Designing a minibinder against an Amycolatopsis peptidase inhibitor

The target is a peptidase inhibitor of family I36 from Amycolatopsis.

Target sequence: MAALIASGAGVLVSAPAQAGQLNGVCEDSEFCVYRDAYLSGGVADYEWGARDYSQWTFYGSSTTVNDNVSSVKNEGNILRVRIWEHANYSGRLLDVINQNTEKWTLPGYDNTASSHEFFTG

Starting binder sequence: MSKTEKKFREIMALVANSLSDSQYKKLAEFANENMADGLKNIREKIKKFPGVPLDPDILKLIDELEKELSQ

Predicted starting complex, target first:
Amino acid sequence: MAALIASGAGVLVSAPAQAGQLNGVCEDSEFCVYRDAYLSGGVADYEWGARDYSQWTFYGSSTTVNDNVSSVKNEGNILRVRIWEHANYSGRLLDVINQNTEKWTLPGYDNTASSHEFFTG
Amino acid sequence: MSKTEKKFREIMALVANSLSDSQYKKLAEFANENMADGLKNIREKIKKFPGVPLDPDILKLIDELEKELSQ
Repeated sequence: MAALIASGAGVLVSAPAQAGQLNGVCEDSEFCVYRDAYLSGGVADYEWGARDYSQWTFYGSSTTVNDNVSSVKNEGNILRVRIWEHANYSGRLLDVINQNTEKWTLPGYDNTASSHEFFTG
Repeated sequence: MSKTEKKFREIMALVANSLSDSQYKKLAEFANENMADGLKNIREKIKKFPGVPLDPDILKLIDELEKELSQ
């Protein structure tokens, strides 16, 4: 839930309750998903897990992230990422993306991902 | 961003997995305040944050962060 009342003195207008999509740049410690292969076509950059990609669009776009991911990059140095078929970390576990790893194509699960979560391992 | 700040951010990402959506705003505020405060007393602050799972993986990362901060 976003706070819609803002003042310069104390209340910030916050990002959506699922914070973590920052500025459309895949930065250190973020997990980033892209609309097209080869890390292209638009990006959604996430500081935290995303339980439901249908609540997000690629940065600067009206295109939903849900079922539109064709490449990914994990810029985290410590955590790995699980990518899931359905929202809320459910359905088929599609892939595990290791630290500092990118995948230019997603064989077997192109345009399928609906959520992701960070984990240790 | 410093090495310790990057580690803190990744610890926050792991903590976030265990929290409800309603707690995300509070966690974000917690993270921002402590980044601004220089992560003072962060070990105890993380452990006291409501809903944090204190499993061995998270505790290990918190201990490592605290050790690095004391350098």

All structures and binding effects described here are computed predictions, not experimental measurements.

What does K25A do in the binder's second helix? Result: the swap is predicted to be neutral. Lys25 only grazes the target's Ala17, and alanine makes no steady contact. Some contacts elsewhere fade, including those of binder Leu14 and Asp57 with target Thr120, at no apparent cost. The starting design remains the running best.

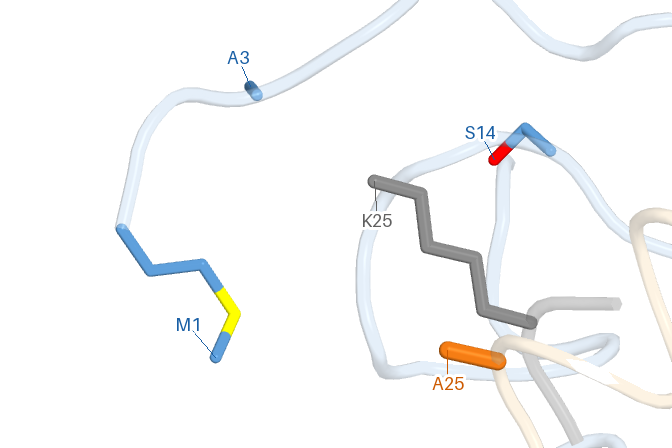
K25A with target Met1, Ala3 and Ser14; in the close-ups the old side chain is gray, the new one orange and the target's residues blue. Only one of the repeated predictions is pictured each time, with dashes for its possible hydrogen bonds; only those that persist from model to model count as bonds in the text.

How does R9W fare in the first helix? Result: it is predicted to destabilize the complex severely. Binder Arg9 lies against target Glu47 and forms a salt bridge with it, whereas the tryptophan variant has no reliable docked position. Losing the charge, adding a rigid ring, or both could be responsible.

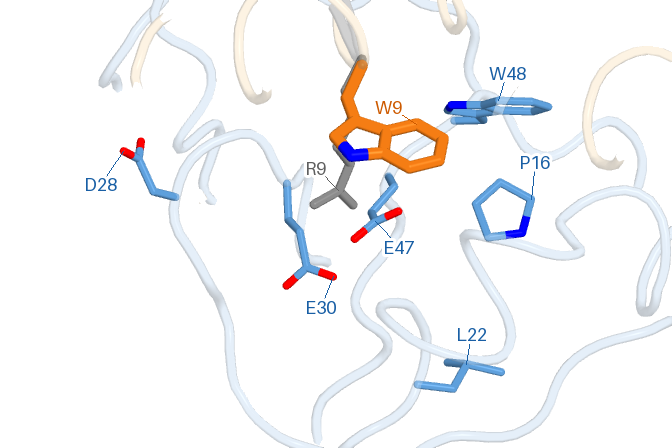
R9W with target Asp28, Glu30, Glu47 and Trp48.

What about L19M/L27M, in the loop after the first helix and in the second helix? Result: the modelled interaction gets weaker. Like the leucines, binder Met19 hydrogen-bonds through its backbone to target Arg51, and Met27 rests on target Trp48. Binder Tyr24 even gains a hydrogen bond to the target's Gly49 backbone, so the contacts do not explain the decline.

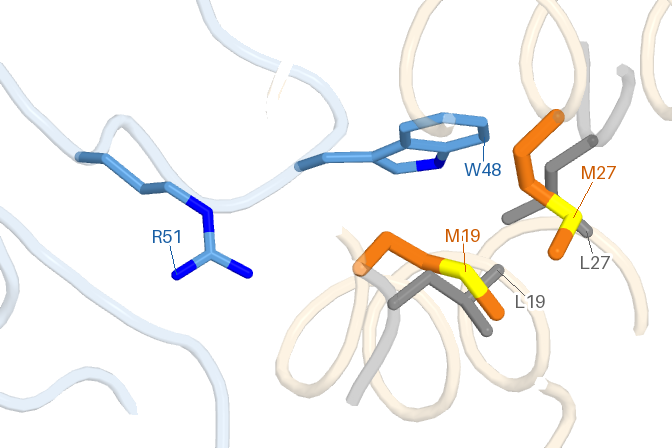
L19M/L27M with target Trp48 and Arg51.

What happens with D21A, in the second helix? Result: predicted binding is essentially unchanged, and the running best stands. Binder Asp21 forms a salt bridge with target Arg51 that alanine cannot make, and binder Tyr24 also stops leaning on that arginine. The ion pair seems dispensable, as is common where water competes for the charges.

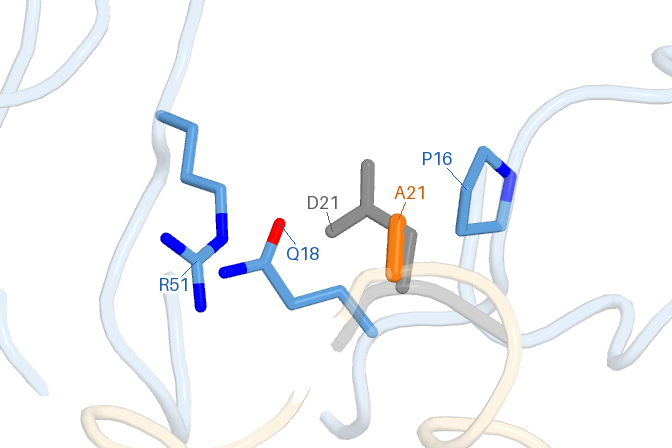
D21A with target Pro16, Gln18 and Arg51.

And if the swaps are L19M/K25E? Result: this variant is a better predicted binder and becomes the running best. Binder Met19 retains the backbone hydrogen bond to target Arg51, while Glu25 gives up the lysine's glancing contact with target Ala17. No new contact accounts for the gain, and neither swap is tested alone.

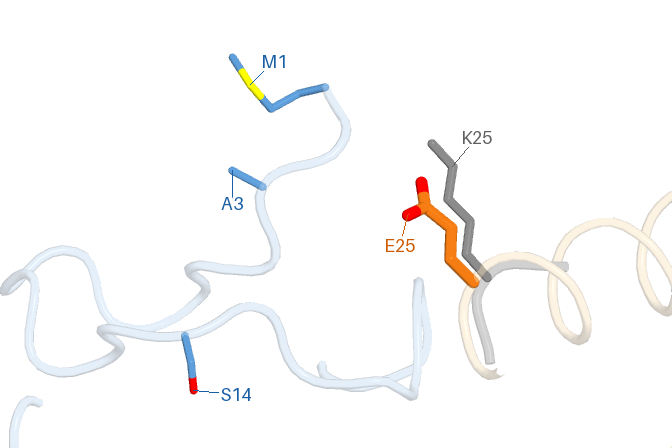
K25E, from L19M/K25E, with target Met1, Ala3 and Ser14.

What follows from K6H/M19K, in the first helix and the loop beyond it? Result: the pair is predicted to be strongly deleterious, and the binder shifts on the target. Binder His6 still touches target Asp28 but trades the lysine's salt bridge for a hydrogen bond to target Ser29. Binder Lys19 keeps the backbone bond to target Arg51, though it may bring unwelcome positive charge near it. Either swap could be at fault.

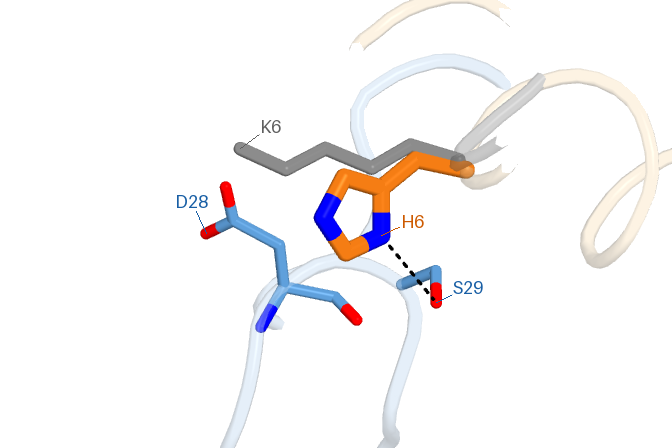
K6H, from K6H/M19K, with target Asp28 and Ser29, the old binder laid onto the new pose.

How does D57L play out in the fourth helix? Result: it is expected to hurt. Binder Asp57 touches and hydrogen-bonds to target Thr120, and leucine can only touch it. The binder moves, its Leu14 leaves Thr120, and its Tyr24 gains a bond to the target's Gly49 backbone. A polar side chain may be the more suitable neighbour for the threonine's hydroxyl.

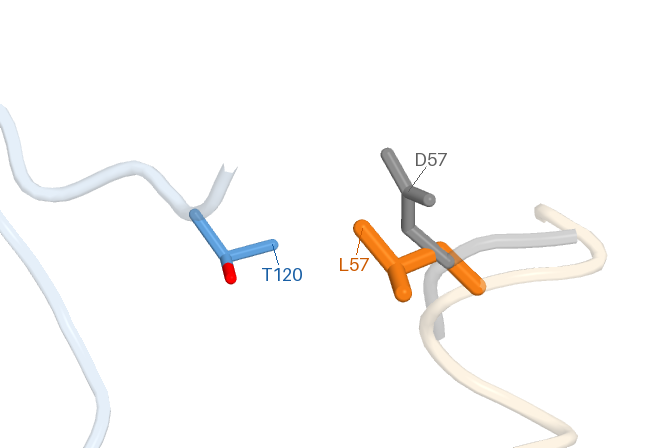
D57L with target Thr120.

What does E10K do in the first helix? Result: the modelled interaction gets much weaker. Binder Glu10 nestles into the target loop from Gly76 to Leu79, hydrogen-bonding to the backbone of Asn77, Ile78 and Leu79. Lysine still touches Ile78 and Leu79 but bonds instead to the backbone of target Ser29 and Glu47, and the binder shifts. A loop that donates hydrogen bonds to a carboxylate is probably a poor home for a long, positive side chain.

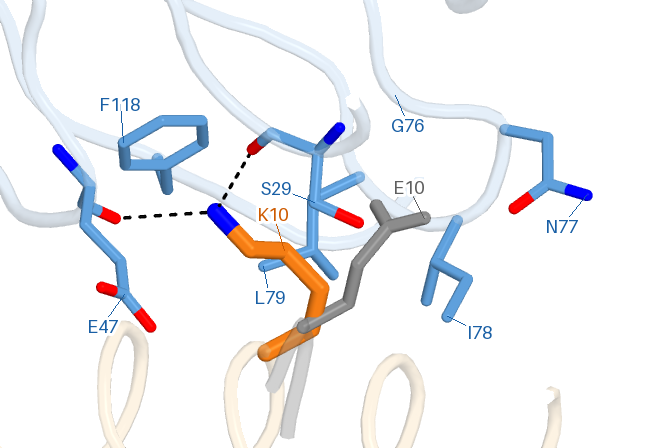
E10K with target Ser29, Glu47 and Gly76 through Leu79.

Where does K6N lead? Result: it is predicted to stabilize the complex, giving a new running best. Binder Lys6 had a salt bridge to target Asp28, while Asn6 hydrogen-bonds to both Asp28 and Ser29. A short amide that can donate and accept bonds may fit this polar loop more neatly than a flexible lysine.

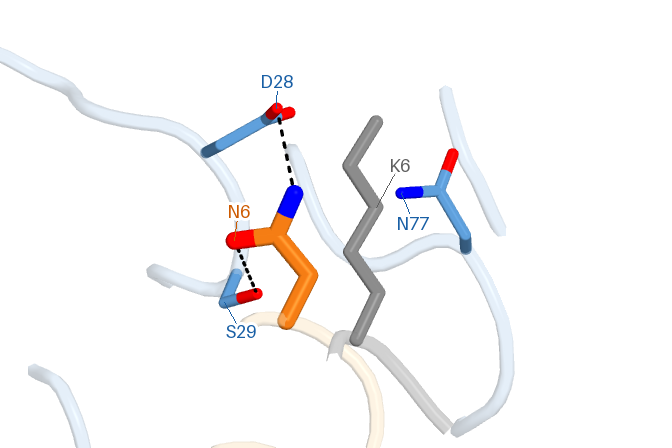
K6N with target Asp28, Ser29 and Asn77.

What about L14Q, further along the first helix? Result: a far poorer predicted binder. Binder Leu14 sits against target Leu79, but glutamine finds no lasting partner. The binder slides into other contacts, and its Asn6 loses the bonds to target Asp28 and Ser29. This suggests that the hydrophobic contact helps hold the helix in register.

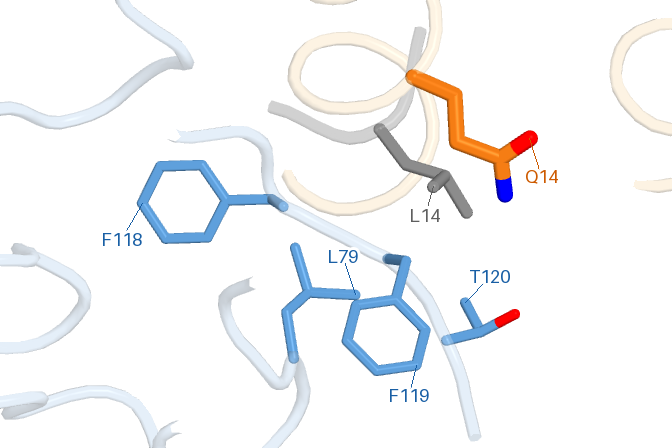
L14Q with target Leu79, Phe118, Phe119 and Thr120.

How does Y24R fare in the second helix? Result: it is predicted to be beneficial and joins the running best. Binder Tyr24 lies against target Ala15, Pro16, Trp48 and Arg51, hydrogen-bonding to the last. Arginine keeps the Trp48 contact and bonds to target Tyr89 and the Gly49 backbone. Those bonds seem to outweigh having a like charge near Arg51. Elsewhere, binder Arg9 gains contacts with target Asp28 and Ser29, while binder Asn6 loses its bond to Asp28.

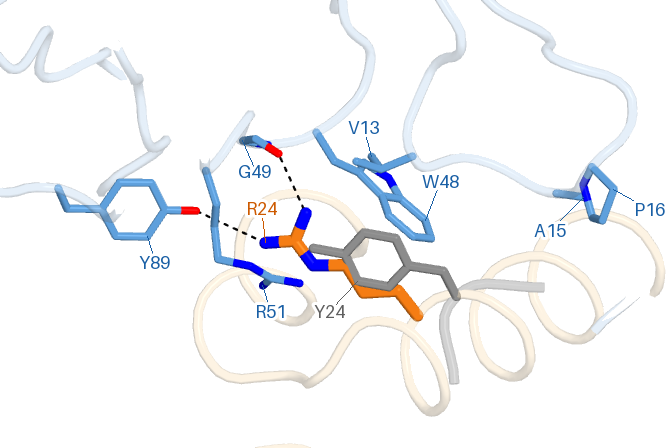
Y24R with target Ala15, Pro16, Trp48, Gly49, Arg51 and Tyr89.

What comes of M12A, in the first helix? Result: the modelled interaction stays about the same, and the swap is not kept. Binder Met12 touches target Trp48, and so does alanine, so the longer side chain appears unnecessary. Binder Asn6 loses a hydrogen bond to target Ser29 without evident harm.

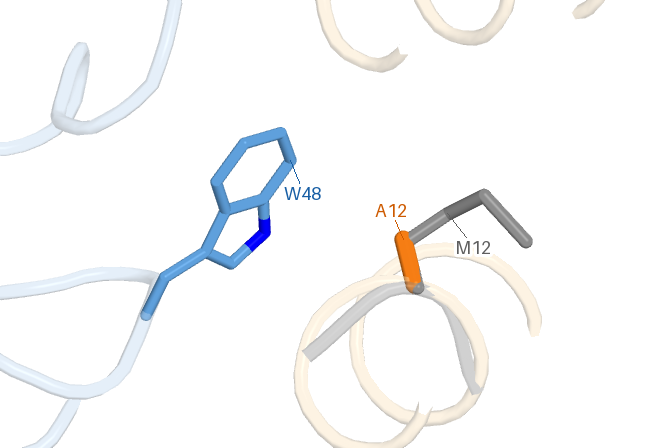
M12A with target Trp48.

What happens with E10A/N17T, both in the first helix? Result: the modelled interaction gets stronger, and both swaps enter the running best. Binder Ala10 gives up the glutamate's hydrogen bonds but still touches target Ile78 and Leu79. Binder Thr17 exchanges the asparagine's bond to the target's Phe118 backbone for close contact with Tyr89 and Glu117. The binder resettles, its Asn6 switching from target Ser29 to Asn77 and its Met1 meeting target Asp28. Snugger packing may compensate for the lost bonds, though the credit cannot be divided between the swaps.

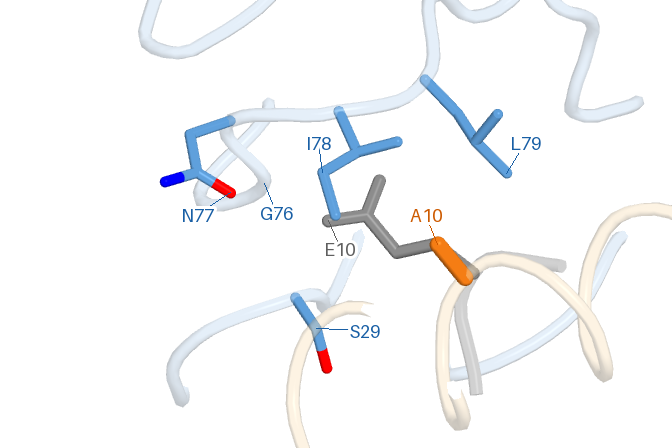
E10A, from E10A/N17T, with target Ser29 and Gly76 through Leu79.

And M12R? Result: it is predicted to destabilize the complex. Binder Arg12 keeps the methionine's contact with target Trp48 and adds a salt bridge to target Glu47, while binder Asn6 moves from target Asn77 back to Ser29. The contacts offer no clear cause, but binder Arg9 already pairs with Glu47, and a second positive charge nearby may be redundant or repulsive.

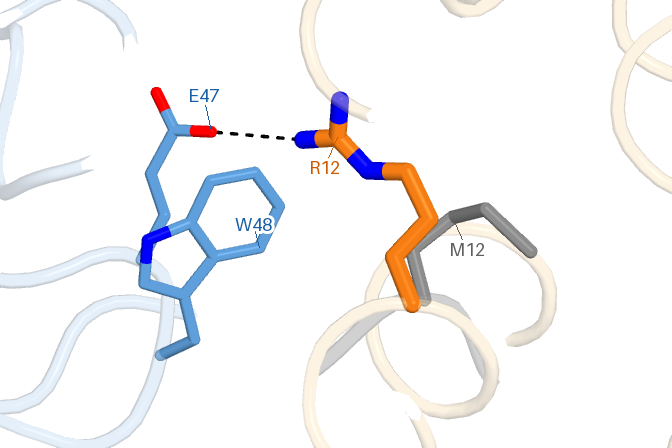
M12R with target Glu47 and Trp48.

What does R9K/A13Y do to the first helix's hold on the target? Result: the pair is expected to hurt badly. Binder Arg9 had a salt bridge to target Glu47, and Ala13 sat against target Phe118; now no dependable binding arrangement emerges. Lysine preserves the charge, so tyrosine's bulk is a plausible culprit, but this variant cannot separate the two.

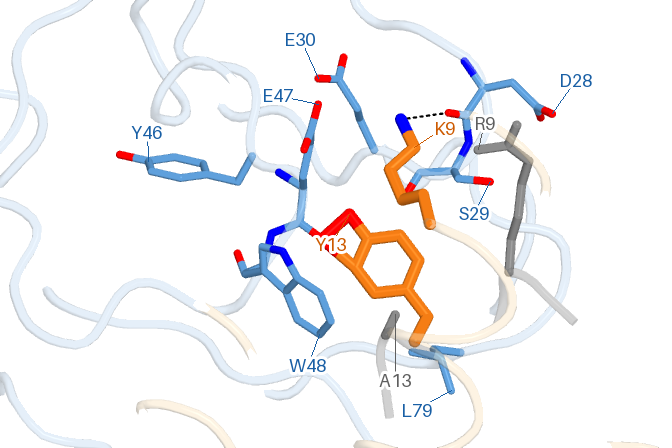
R9K/A13Y with target Asp28, Glu47, Trp48 and Leu79.

How about M1I/K7F, at the binder's N-terminus and early in its first helix? Result: the pair is predicted to be neutral and is not carried forward. Binder Ile1 touches target Asp28 as methionine did and adds a hydrogen bond through its backbone. Binder Phe7 rests on target Ile78, which lysine only brushed. These extra contacts appear to contribute little.

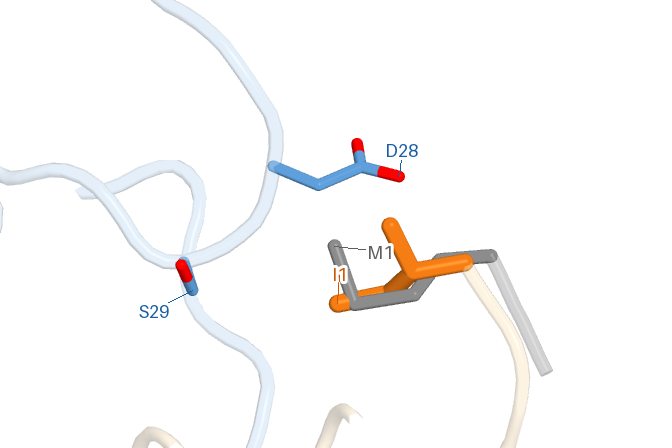
M1I, from M1I/K7F, with target Asp28 and Ser29.

What follows from A16Y/A28L, in the first and second helices? Result: the variant is a much poorer predicted binder. Binder Ala16 touches target Trp48, and Ala28 just reaches it. Both larger side chains press on that ring, with Tyr16 extending to target Gly49. The binder shifts, and its Arg24 loses target Trp48, Gly49 and Tyr89. The added bulk probably crowds out the arginine, though neither swap can be singled out.

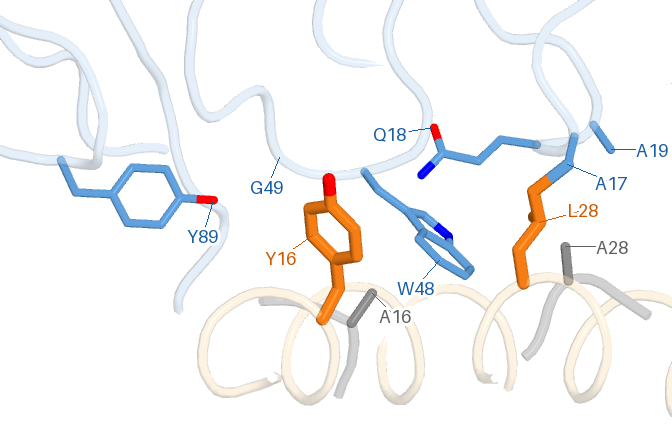
A16Y/A28L with target Trp48, Gly49 and Tyr89.

How does L14K fare? Result: it is predicted to be severely deleterious. Binder Leu14 now lies against target Leu79 and Phe119, and with lysine there the complex has no credible pose. As with glutamine, a polar tip seems ill suited to this hydrophobic patch.

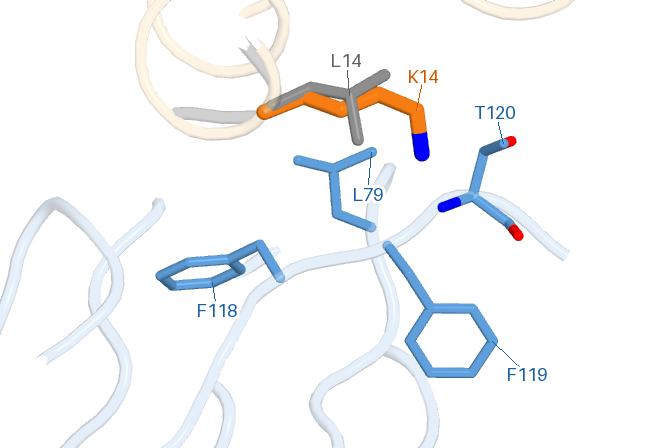
L14K with target Leu79, Phe118, Phe119 and Thr120, the variant laid onto the earlier design's pose.

What does A13F do? Result: the modelled interaction gets far weaker. Binder Ala13 fits against target Phe118, whereas the phenylalanine variant cannot be placed with confidence. There is probably no room for a ring, which would also account for the outcome of R9K/A13Y.

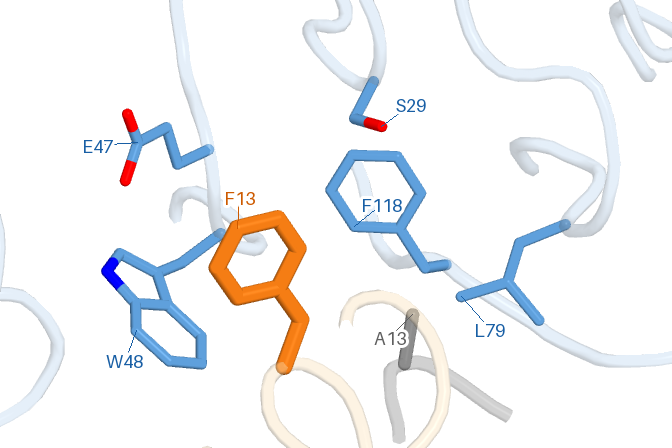
A13F with target Glu47, Trp48, Leu79 and Phe118.

The best design overall carries K6N/E10A/N17T/L19M/Y24R/K25E. It is a far better predicted binder than the starting design, and its interface is modelled with confidence.

Final binder sequence: MSKTENKFRAIMALVATSMSDSQREKLAEFANENMADGLKNIREKIKKFPGVPLDPDILKLIDELEKELSQ

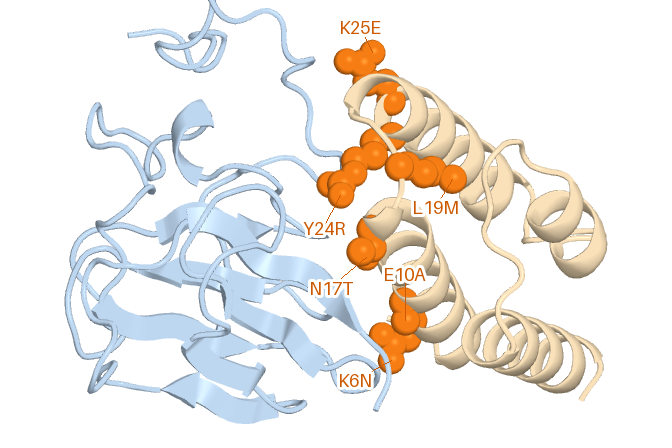
The whole final complex, with the target pale blue, the binder pale orange and side chains that differ from the start as orange spheres.

What, then, does this target want from a binder? The predictions favor a first helix that fits closely against the target's hydrophobic residues: a small alanine at binder position 13 against Phe118, and leucine at 14 against Leu79 and Phe119. Alanine at 10, beside target Ile78 and Leu79, and threonine at 17, beside target Tyr89 and Glu117, are favored as a pair. Around target Trp48, the preferred arrangement keeps binder Ala16, Leu27 and Ala28, with methionine or alanine at 12.

Among polar contacts, the predictions favor binder Asn6 near the target's loops, Arg9 paired with target Glu47, Arg24 reaching target Gly49 and Tyr89, and Asp57 beside target Thr120. Binder Met19, whose backbone bonds to target Arg51, is favored together with Glu25, for reasons that remain unclear.

They disfavor aromatic rings at binder positions 9 and 13, glutamine or lysine at 14, positive charge at 10 or 12, leucine at 57, and enlarging 16 and 28 together. An extra contact or salt bridge is not enough by itself to improve predicted binding; a close fit of the first helix appears to matter more.